# Changing a minibinder against a universal stress protein

The target is a universal stress protein from Natrialbaceae.

Target sequence: MPDRVLVALDGSKQSENALAYAVDTFPDATLVCFHAIDPFDSDPEGADAEPLTESWLEGEHERADQLFDRALEAVGVDAERIERETSIGAPAESIVAYAEQEAIDGIVVGSYGRGEASHLKLGSVSEVVVRRAPVPVTVVR

Starting binder sequence: MSIEKLLKAVREVLGDDVKFQKLSENGYLVYKKGKRLLFVAYVRDLAIVKQPNDEKVLDVEESEDPIEEFKKEVRYLARRNQ

Folding the sequences together gives this model.
């Protein structure tokens, strides 16, 4: 039985379904809820390039906390079962890096993410994670 | 392979006027002419070059010339971002 299971969250229904699945499937595991902060999402128009600041990062952490709060509330899971983690970067690569560097025994992802149109094939995040993760990956439909 | 080699390759392709901002141990934003142009990362033998809506992932171990393949992807993505 896995001890620490990473659950990728991006605010989508599919990521909430992945969390719900992990809660039910791994009742004794610590669930590491992971959100990658995409540096392009917070400035999608490619505005004039000031370096990203500490106040920008603080704002992104606050948004991530709100995302976690909503997912935990939607699924109905106790916060004591959950560790919250964020990273800045590309989502799939951040997930793989975290699993490589930390004591993660398994990964749970949705089959596609926010803004992806086709549920008939894996989204870009889940495809990379399945190919490169150093631990078992569960893809939740 | 290392993130430093990938950043050098970015400069070779895009010119010496690019600027980098480190976001993590694994990844950097690339700026050119006052615009946030690319995100570049290296993790677990994956070289990544990303724009908001497009991403290329290169498996360094499956490439005979990973630096040249990375440069090709940088050129491709940079041309699409106009």
């Amino acid at each position: 039985m896995p001890d620490r299971v990473l659950v990728a969250l991006d605010g989508s229904k599919q990521s909430e379904n992945a969390l719900a699945y992990a809660v039910d499937t791994f009742p004794d595991a610590t669930l590491v809820c992971f959100h990658a902060i995409d540096p392009f999402d917070s400035d999608p128009e490619g505005a004039d390039a000031e370096p990203l600041t500490e106040s920008w990062l603080e704002g992104e952490h606050e948004r991530a906390d709100q995302l976690f709060d909503r997912a935990l509330e939607a699924v109905g899971v106790d916060a004591e079962r959950i560790e919250r983690e964020t990273s800045i970067g590309a989502p799939a690569e951040s997930i793989v890096a975290y699993a490589e560097q930390e004591a993660i025994d398994g990964i749970v992802v949705g089959s596609y993410g926010r803004g992806e149109a086709s549920h008939l094939k894996l989204g870009s995040v889940s495809e990379v994670v399945v190919r490169r993760a150093p631990v078992p990956v569960t893809v939740v439909r | 392979m290392s993130i430093e080699k990938l950043l050098k390759a970015v400069r070779e392709v895009l010119g010496d006027d690019v600027k980098f901002q480190k976001l993590s141990e694994n990844g950097y934003l690339v700026y050119k002419k006052g615009k946030r142009l690319l995100f570049v990362a290296y993790v677990r033998d994956l070289a990544i070059v990303k724009q908001p809506n497009d991403e290329k992932v290169l498996d360094v171990e499956e490439s005979e010339d990973p630096i040249e393949e990375f440069k090709k992807e940088v050129r491709y993505l940079a041309r699409r971002n106009q």

All structures and binding effects described here are computed, not measured.

## Round 1: p.Asp45Gly

The starting binder is the first template, the design on which changes are made. Its Asp45 lies in a loop and has no lasting contact with the target. The p.Asp45Gly variant's predicted grip is tighter than before, and it becomes the template.

Gly45 has no lasting contact either. Elsewhere, binder Leu23 and Val57 now meet target Leu52 and Val128, respectively, while binder Tyr31 leaves target Ala49. Glycine may let the loop settle better, or losing a negative charge may suit this acidic target.

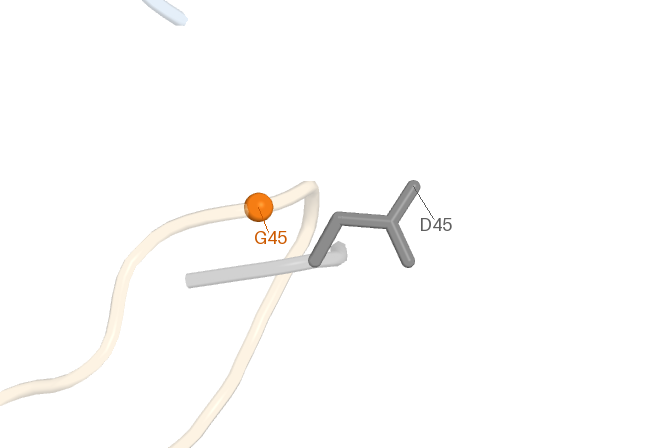
The p.Asp45Gly site, with no target residue near enough to draw; close-ups show the old side chain in gray, the new in orange and target residues in blue. Dashes in these pictures mark polar contacts in a single prediction; only those that persist from model to model count as bonds in the text.

## Round 2: p.Asp59Asn

Asp59, on the binder's fifth strand, forms salt bridges with target Arg131 and Arg132. If p.Asp59Asn is engineered into this binder, the target is predicted to find it a far looser partner.

The variant cannot be placed reliably on the target. Asparagine is similar in size but neutral, which suggests that the charge is what matters beside these arginines.

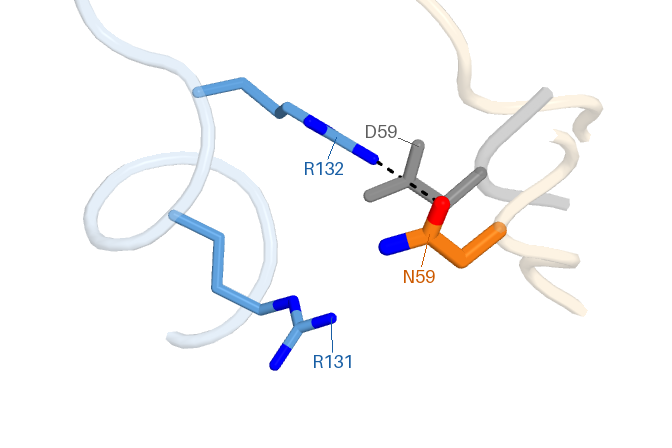
The p.Asp59Asn change beside target Arg131 and Arg132.

## Round 3: p.Leu46Gln

Leu46, on the binder's fourth strand, rests against target Val128 and Arg132. The expected effect of p.Leu46Gln is that binding gets much weaker.

No dependable model of the complex emerges. A polar amide is probably a poor match for valine and the hydrocarbon stem of arginine.

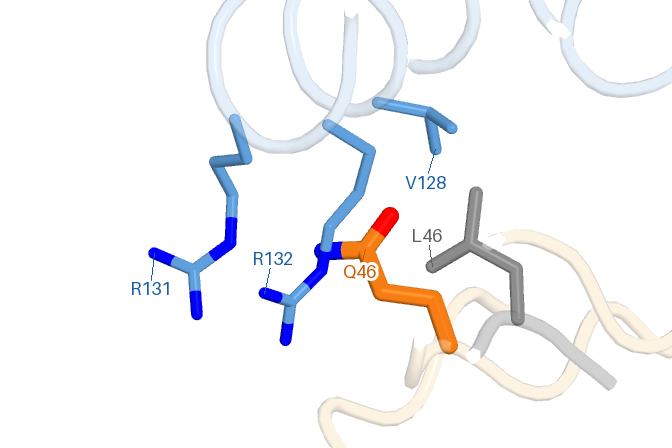
The p.Leu46Gln change with target Val128, Arg131 and Arg132.

## Round 4: p.Arg44Ile/p.Pro52Ile

Binder loop residue Arg44 lies against target Val96, Glu100 and Pro134, forms a salt bridge with that glutamate and hydrogen-bonds to the backbone of target Arg132. Pro52, in another binder loop, touches target Phe40. The p.Arg44Ile/p.Pro52Ile variant's computed grip is far looser than the template's.

Its position on the target is uncertain. Isoleucine can supply neither arginine's polar bonds nor proline's backbone constraint, but this round cannot separate the two effects.

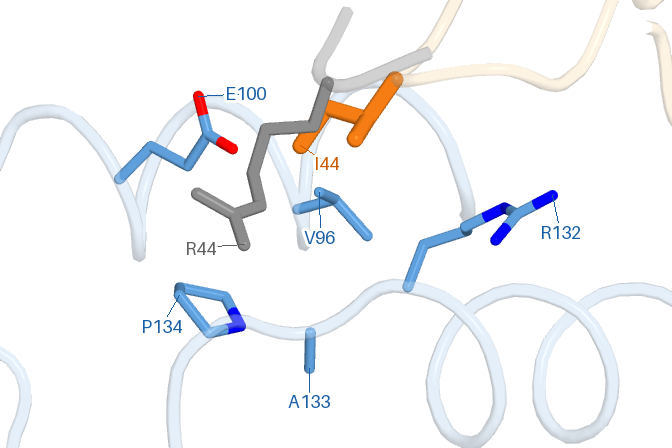
The p.Arg44Ile change among target Val96, Glu100, Arg132 and Pro134.

## Round 5: p.Ala41Leu/p.Arg44Ala

Ala41, on the binder's third strand, touches target Glu93, while binder Arg44 links target Glu100 and Arg132. With p.Ala41Leu/p.Arg44Ala built in, the target is expected to find the binder a much looser partner.

The new contacts cannot be read with confidence. Alanine removes most of the arginine side chain, and leucine may crowd target Glu93; either or both could be responsible.

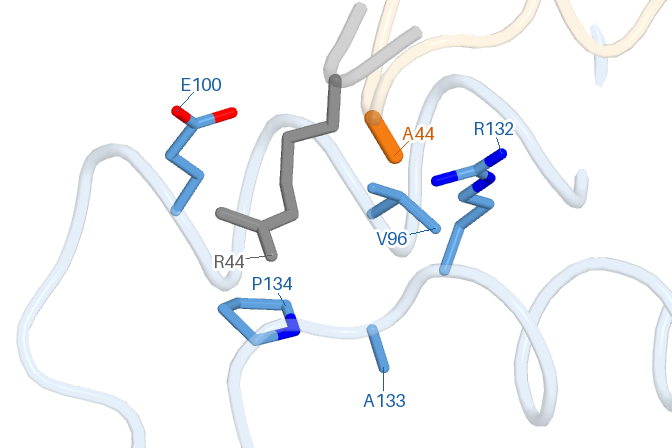
The p.Arg44Ala change, overlaid on the earlier design's pose, with target Val96, Glu100, Arg132 and Pro134.

## Round 6: p.Leu46Phe

Binder Leu46 contacts target Val128 and Arg132, and phenylalanine is a larger nonpolar replacement. The predicted effect of p.Leu46Phe is that binding gets weaker.

Phe46 keeps target Arg132 but loses Val128. Binder Arg44 leaves target Pro134, and binder Tyr31 loses its hydrogen bond to the backbone of target Glu50, although binder Arg36 gains one to that of target Asp48. Hydrophobicity alone seems insufficient, as the broad ring may fit less well than an aliphatic chain.

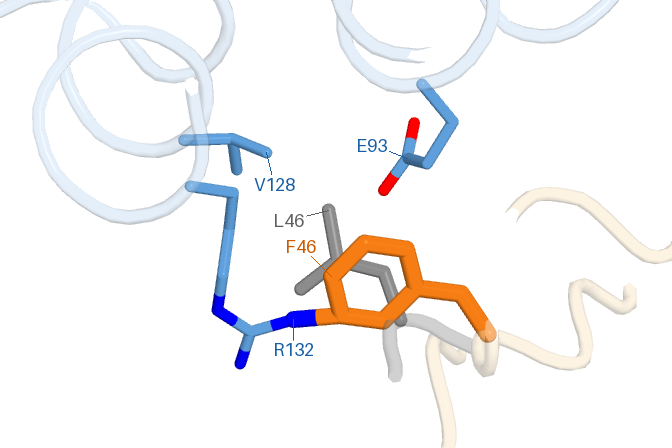
The p.Leu46Phe change with target Glu93, Val128 and Arg132.

## Round 7: p.Val43Tyr

Val43, on the binder's third strand, sits against a target helix at Glu93, Val96 and Ala97. The p.Val43Tyr variant's modelled grip is much looser than before.

No convincing bound arrangement is found. Where a strand lies this close to a helix, there is probably too little room for tyrosine.

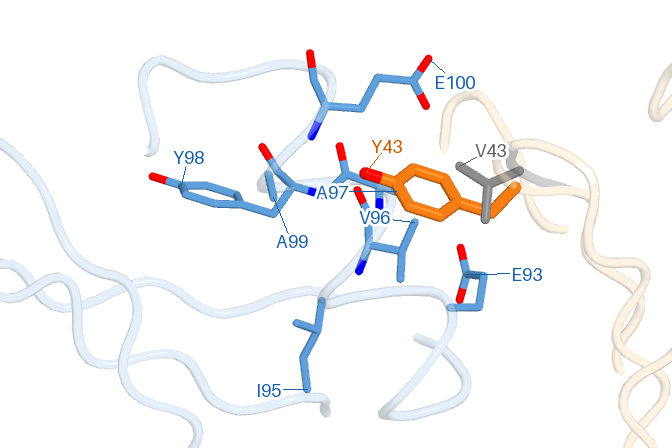
The p.Val43Tyr change, overlaid on the earlier design's pose, near target Glu93, Val96, Ala97 and Glu100.

## Round 8: p.Arg44Lys

Binder Arg44 pairs with target Glu100 and bonds to the backbone of target Arg132, and lysine carries the same charge. If p.Arg44Lys is introduced, the target is predicted to find the binder a looser partner.

The complex is too uncertain to show which contacts survive. Charge may be only part of the requirement, since arginine's flat guanidinium group offers packing and hydrogen-bond geometry that an amine cannot copy.

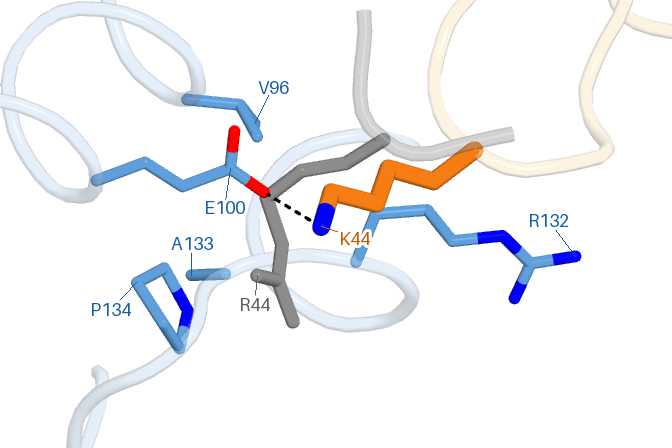
The p.Arg44Lys change among target Val96, Glu100, Arg132 and Pro134.

## Round 9: p.Leu29Trp

Leu29, on the binder's second strand, nestles among target loop residues Pro39, Phe40 and Leu52. The computed effect of p.Leu29Trp is that binding gets far weaker.

The variant has no well-defined placement. Tryptophan suits the nonpolar character of this patch, but plausibly overfills it.

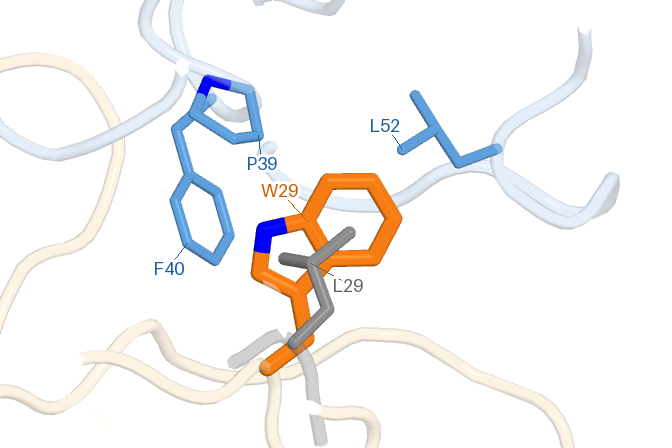
The p.Leu29Trp change with target Pro39, Phe40 and Leu52.

## Round 10: p.Arg44Ile

Isoleucine now replaces binder Arg44, the partner of target Val96, Glu100, Arg132 and Pro134, with no accompanying change. The p.Arg44Ile variant's predicted grip is far looser than the template's.

Again the bound structure is in doubt. This change is thus enough by itself to give a large loss like that of round 4, probably because a short nonpolar chain cannot make the salt bridge or side-chain hydrogen bond.

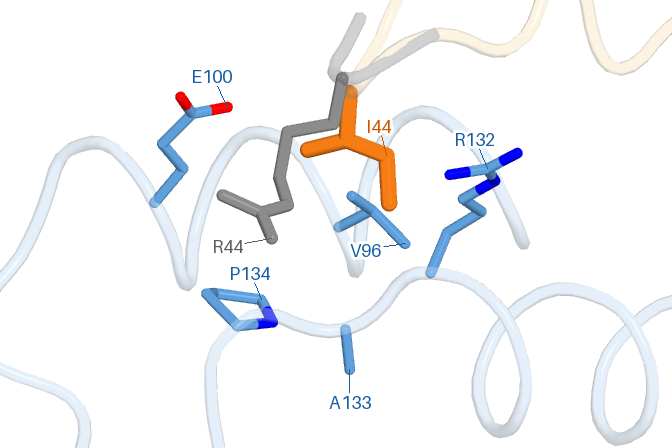
The p.Arg44Ile change, overlaid on the earlier design's pose, with target Val96, Glu100, Arg132 and Pro134.

## Round 11: p.Glu61Thr

Glu61, in a binder loop, forms a salt bridge with target Arg132. With p.Glu61Thr engineered in, the binder is expected to be a looser partner for the target.

Thr61 only grazes that arginine, and binder Tyr31 loses its hydrogen bond to the backbone of target Glu50. As in round 2, removing an acid from beside this basic patch appears costly.

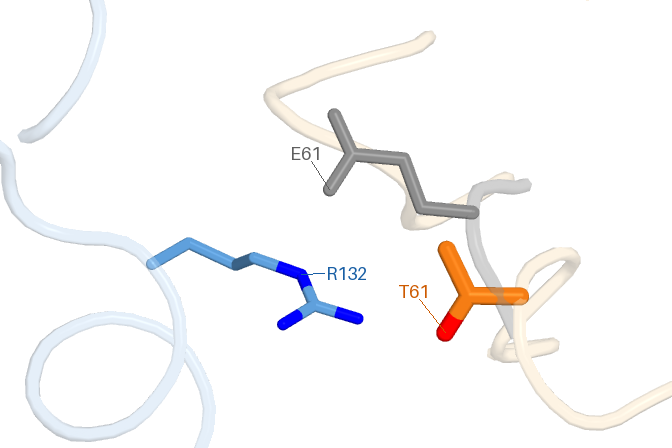
The p.Glu61Thr change beside target Arg132.

## Round 12: p.Arg44Tyr

Binder Arg44 combines packing against target Val96 and Pro134 with polar bonds to target Glu100 and Arg132. Tyrosine can also pack and donate a hydrogen bond. The modelled effect of p.Arg44Tyr is that binding gets much weaker.

No trustworthy contacts can be assigned. A rigid, neutral ring presumably cannot reproduce arginine's charge and flexible reach.

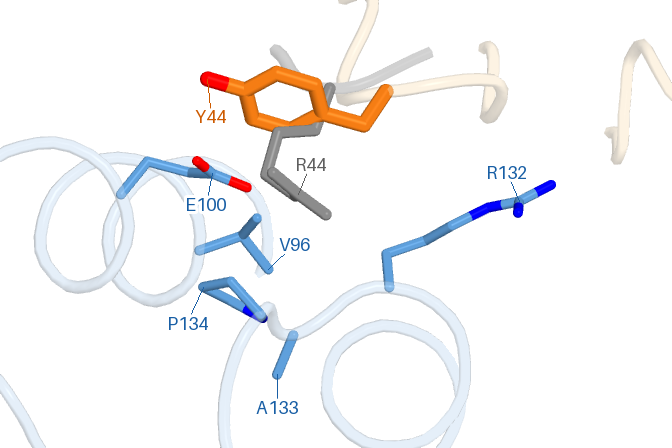
The p.Arg44Tyr change among target Val96, Glu100, Arg132 and Pro134.

## Round 13: p.Gln21Glu/p.Pro52Gly

Gln21, on the binder's first strand, lies against target Pro51 and Leu52 and hydrogen-bonds to the latter's backbone. Binder Pro52 touches target Phe40. The p.Gln21Glu/p.Pro52Gly variant's computed grip is looser than before.

Both new residues merely brush those partners. Binder Leu23 loses target Pro39 and Leu52, and binder Arg36 replaces Tyr31 in bonding to the backbone of target Glu50. Glutamate may be unwelcome beside this acidic target loop, and glycine has no ring to pack, but neither change is tested alone.

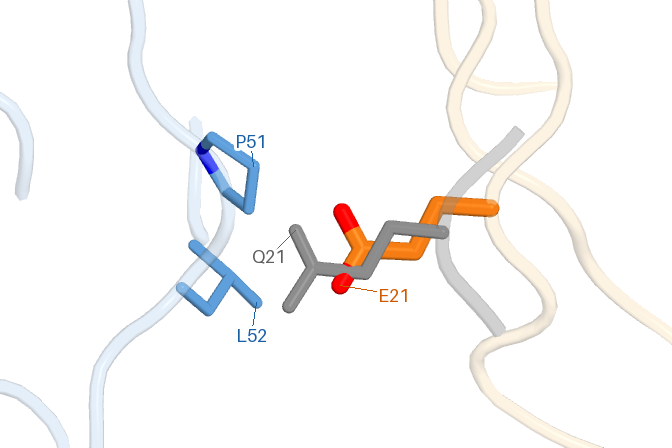
The p.Gln21Glu change with target Pro51 and Leu52.

## Round 14: p.Pro52Ile

Binder Pro52, which leans on target Phe40, now changes alone. If p.Pro52Ile is engineered in, the target is predicted to find the binder a far looser partner.

How this variant sits on the target is unresolved. Proline may both shape the loop and present a compact surface to the aromatic ring. Each change from round 4 has now fared badly on its own.

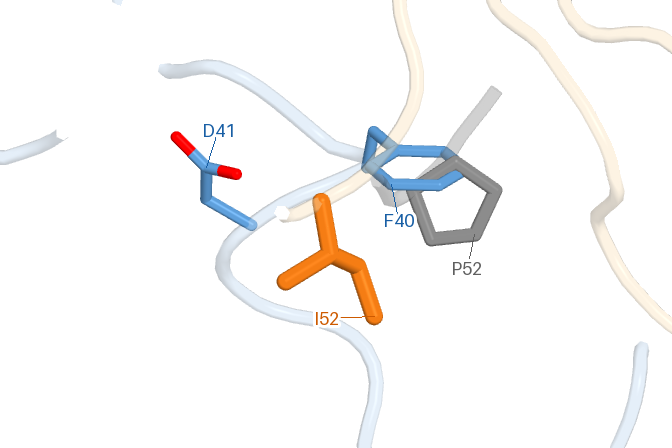
The p.Pro52Ile change beside target Phe40 and Asp41.

## Round 15: p.Lys50Arg

Lys50, on the binder's fourth strand, forms a salt bridge with target Asp38 and touches target Phe40 and Ala90. The expected effect of p.Lys50Arg is that binding gets weaker.

The model gives no reliable view of the new contacts. Because the charge is preserved, the bulkier polar tip may be what fits poorly among the nonpolar neighbours.

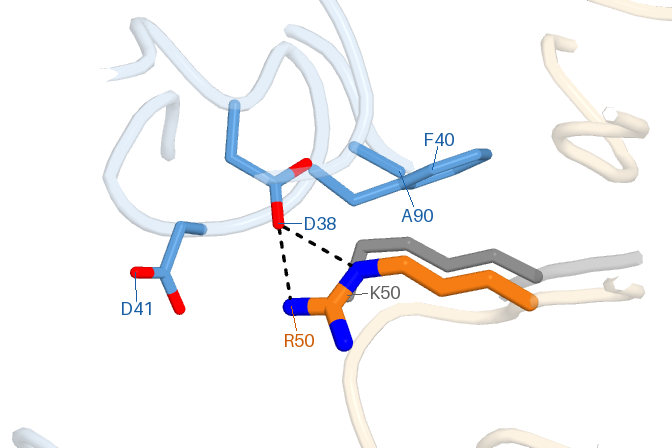
The p.Lys50Arg change with target Asp38, Phe40, Asp41 and Ala90.

## Round 16: p.Phe70Tyr

Phe70, in the binder's second helix, makes no persistent contact with the target. The p.Phe70Tyr variant's predicted grip is much looser than before.

Its binding arrangement is uncertain, and interface contacts do not explain the loss. One possibility is that the added hydroxyl disturbs the binder's own core.

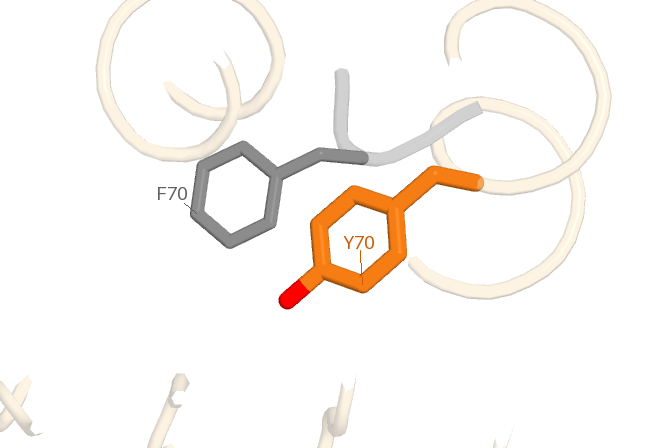
The p.Phe70Tyr change, with no target residue near enough to draw.

## Round 17: p.Gln51Ile

Gln51, on the binder's fourth strand, only skims target Phe40. With p.Gln51Ile built in, the target is predicted to find the binder a tighter partner. The change joins p.Asp45Gly in the template.

Ile51 also hardly reaches target Phe40, and binder Leu29 loses its contact with that residue, so the contacts do not account for the gain. Beta-branched residues favor strands, and isoleucine might steady this one.

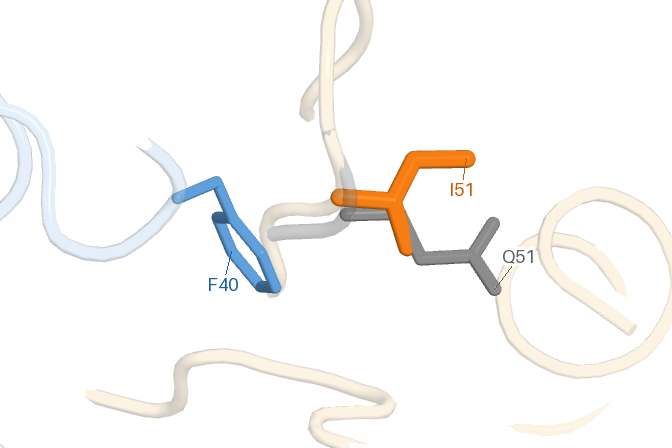
The p.Gln51Ile change beside target Phe40.

## Round 18: p.Arg44Lys

In the updated template, Arg44 still engages target Val96, Glu100, Arg132 and Pro134. The computed effect of p.Arg44Lys on this background is that binding gets far weaker.

Lys44 keeps the salt bridge to target Glu100, touches target Arg132 and still bonds to it through the binder's backbone. However, it loses the bond to that arginine's backbone and the packing against target Val96 and Pro134. Binder Gln21 and Asn26 also lose hydrogen bonds, though binder Ser24 gains one to target Glu93. This supports the inference from round 8 that charge alone is insufficient.

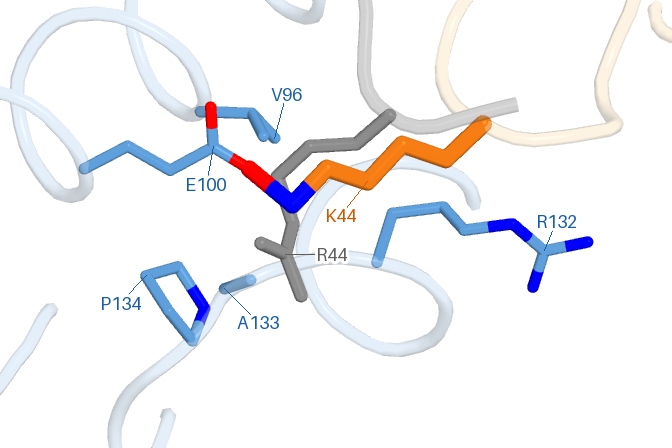
The p.Arg44Lys change with target Val96, Glu100, Arg132 and Pro134.

## Round 19: p.Leu46Val/p.Lys50Met

On the template's fourth strand, Leu46 now touches only target Arg132, while Lys50 pairs with target Asp38 and contacts target Phe40 and Ala90. The p.Leu46Val/p.Lys50Met variant's predicted grip is far tighter than before, and both changes are kept.

Val46 meets target Val128 and Arg132. Met50 gives up the salt bridge and lies against target Pro39 and Ala90. Binder Leu29 regains target Phe40 and binder Ile48 reaches target Ala90, while binder Val57 leaves target Val128. Better nonpolar packing along the strand may explain the gain, but neither change can be credited separately.

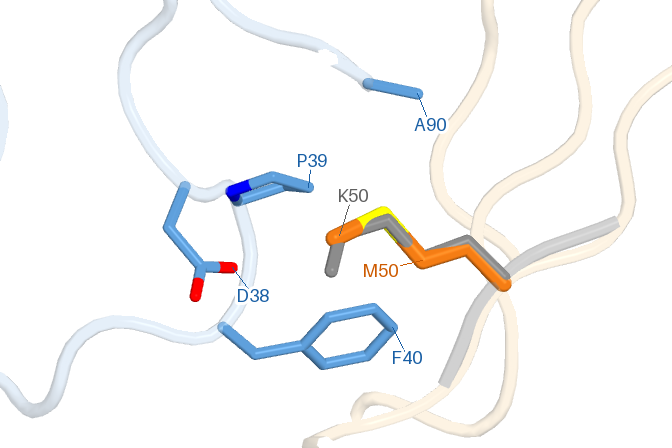
The p.Lys50Met change with target Asp38, Pro39, Phe40 and Ala90.

## The resulting design

The best design carries p.Asp45Gly/p.Leu46Val/p.Lys50Met/p.Gln51Ile. It is predicted to bind far better than the starting binder, and its interface is modelled with confidence.

Final binder sequence: MSIEKLLKAVREVLGDDVKFQKLSENGYLVYKKGKRLLFVAYVRGVAIVMIPNDEKVLDVEESEDPIEEFKKEVRYLARRNQ

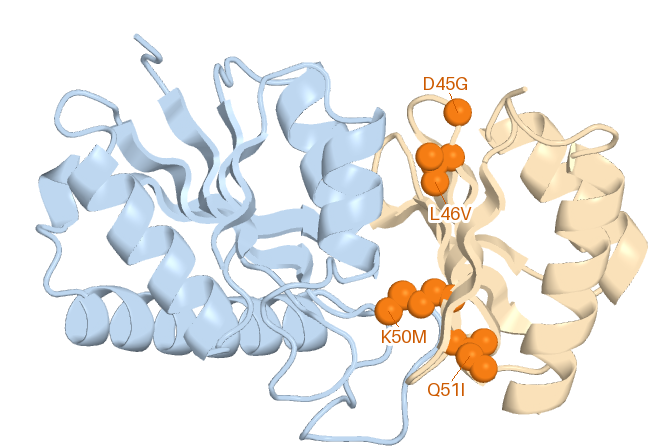
The whole final complex, with the target in pale blue, the binder in pale orange and side chains that differ from the start as orange spheres.

## What this target wants from a binder

The predictions favor arginine at binder position 44, where it joins target Glu100 to the Arg132 backbone while packing against Val96 and Pro134. They also favor the binder's acidic Asp59 and Glu61 facing the target's Arg131 and Arg132 patch.

For packing, they favor modestly sized nonpolar binder residues: Leu29 among target Pro39, Phe40 and Leu52, Val43 against the target helix, Pro52 on target Phe40, and Val46 together with Met50. Binder Gln21, Leu23, Tyr31, Arg36, Phe39 and Ile48 also line the modelled interface, though none is changed alone. Binder Gly45 and Ile51 are favored despite little or no direct contact.

The predictions argue against large aromatic rings at binder positions 29, 43 and 46, glutamine at 46, arginine at 50, neutralizing 59 or 61, and replacing Arg44 or Pro52. They also favor keeping binder Phe70, a reminder that even a small change outside the contact surface can carry a large predicted cost.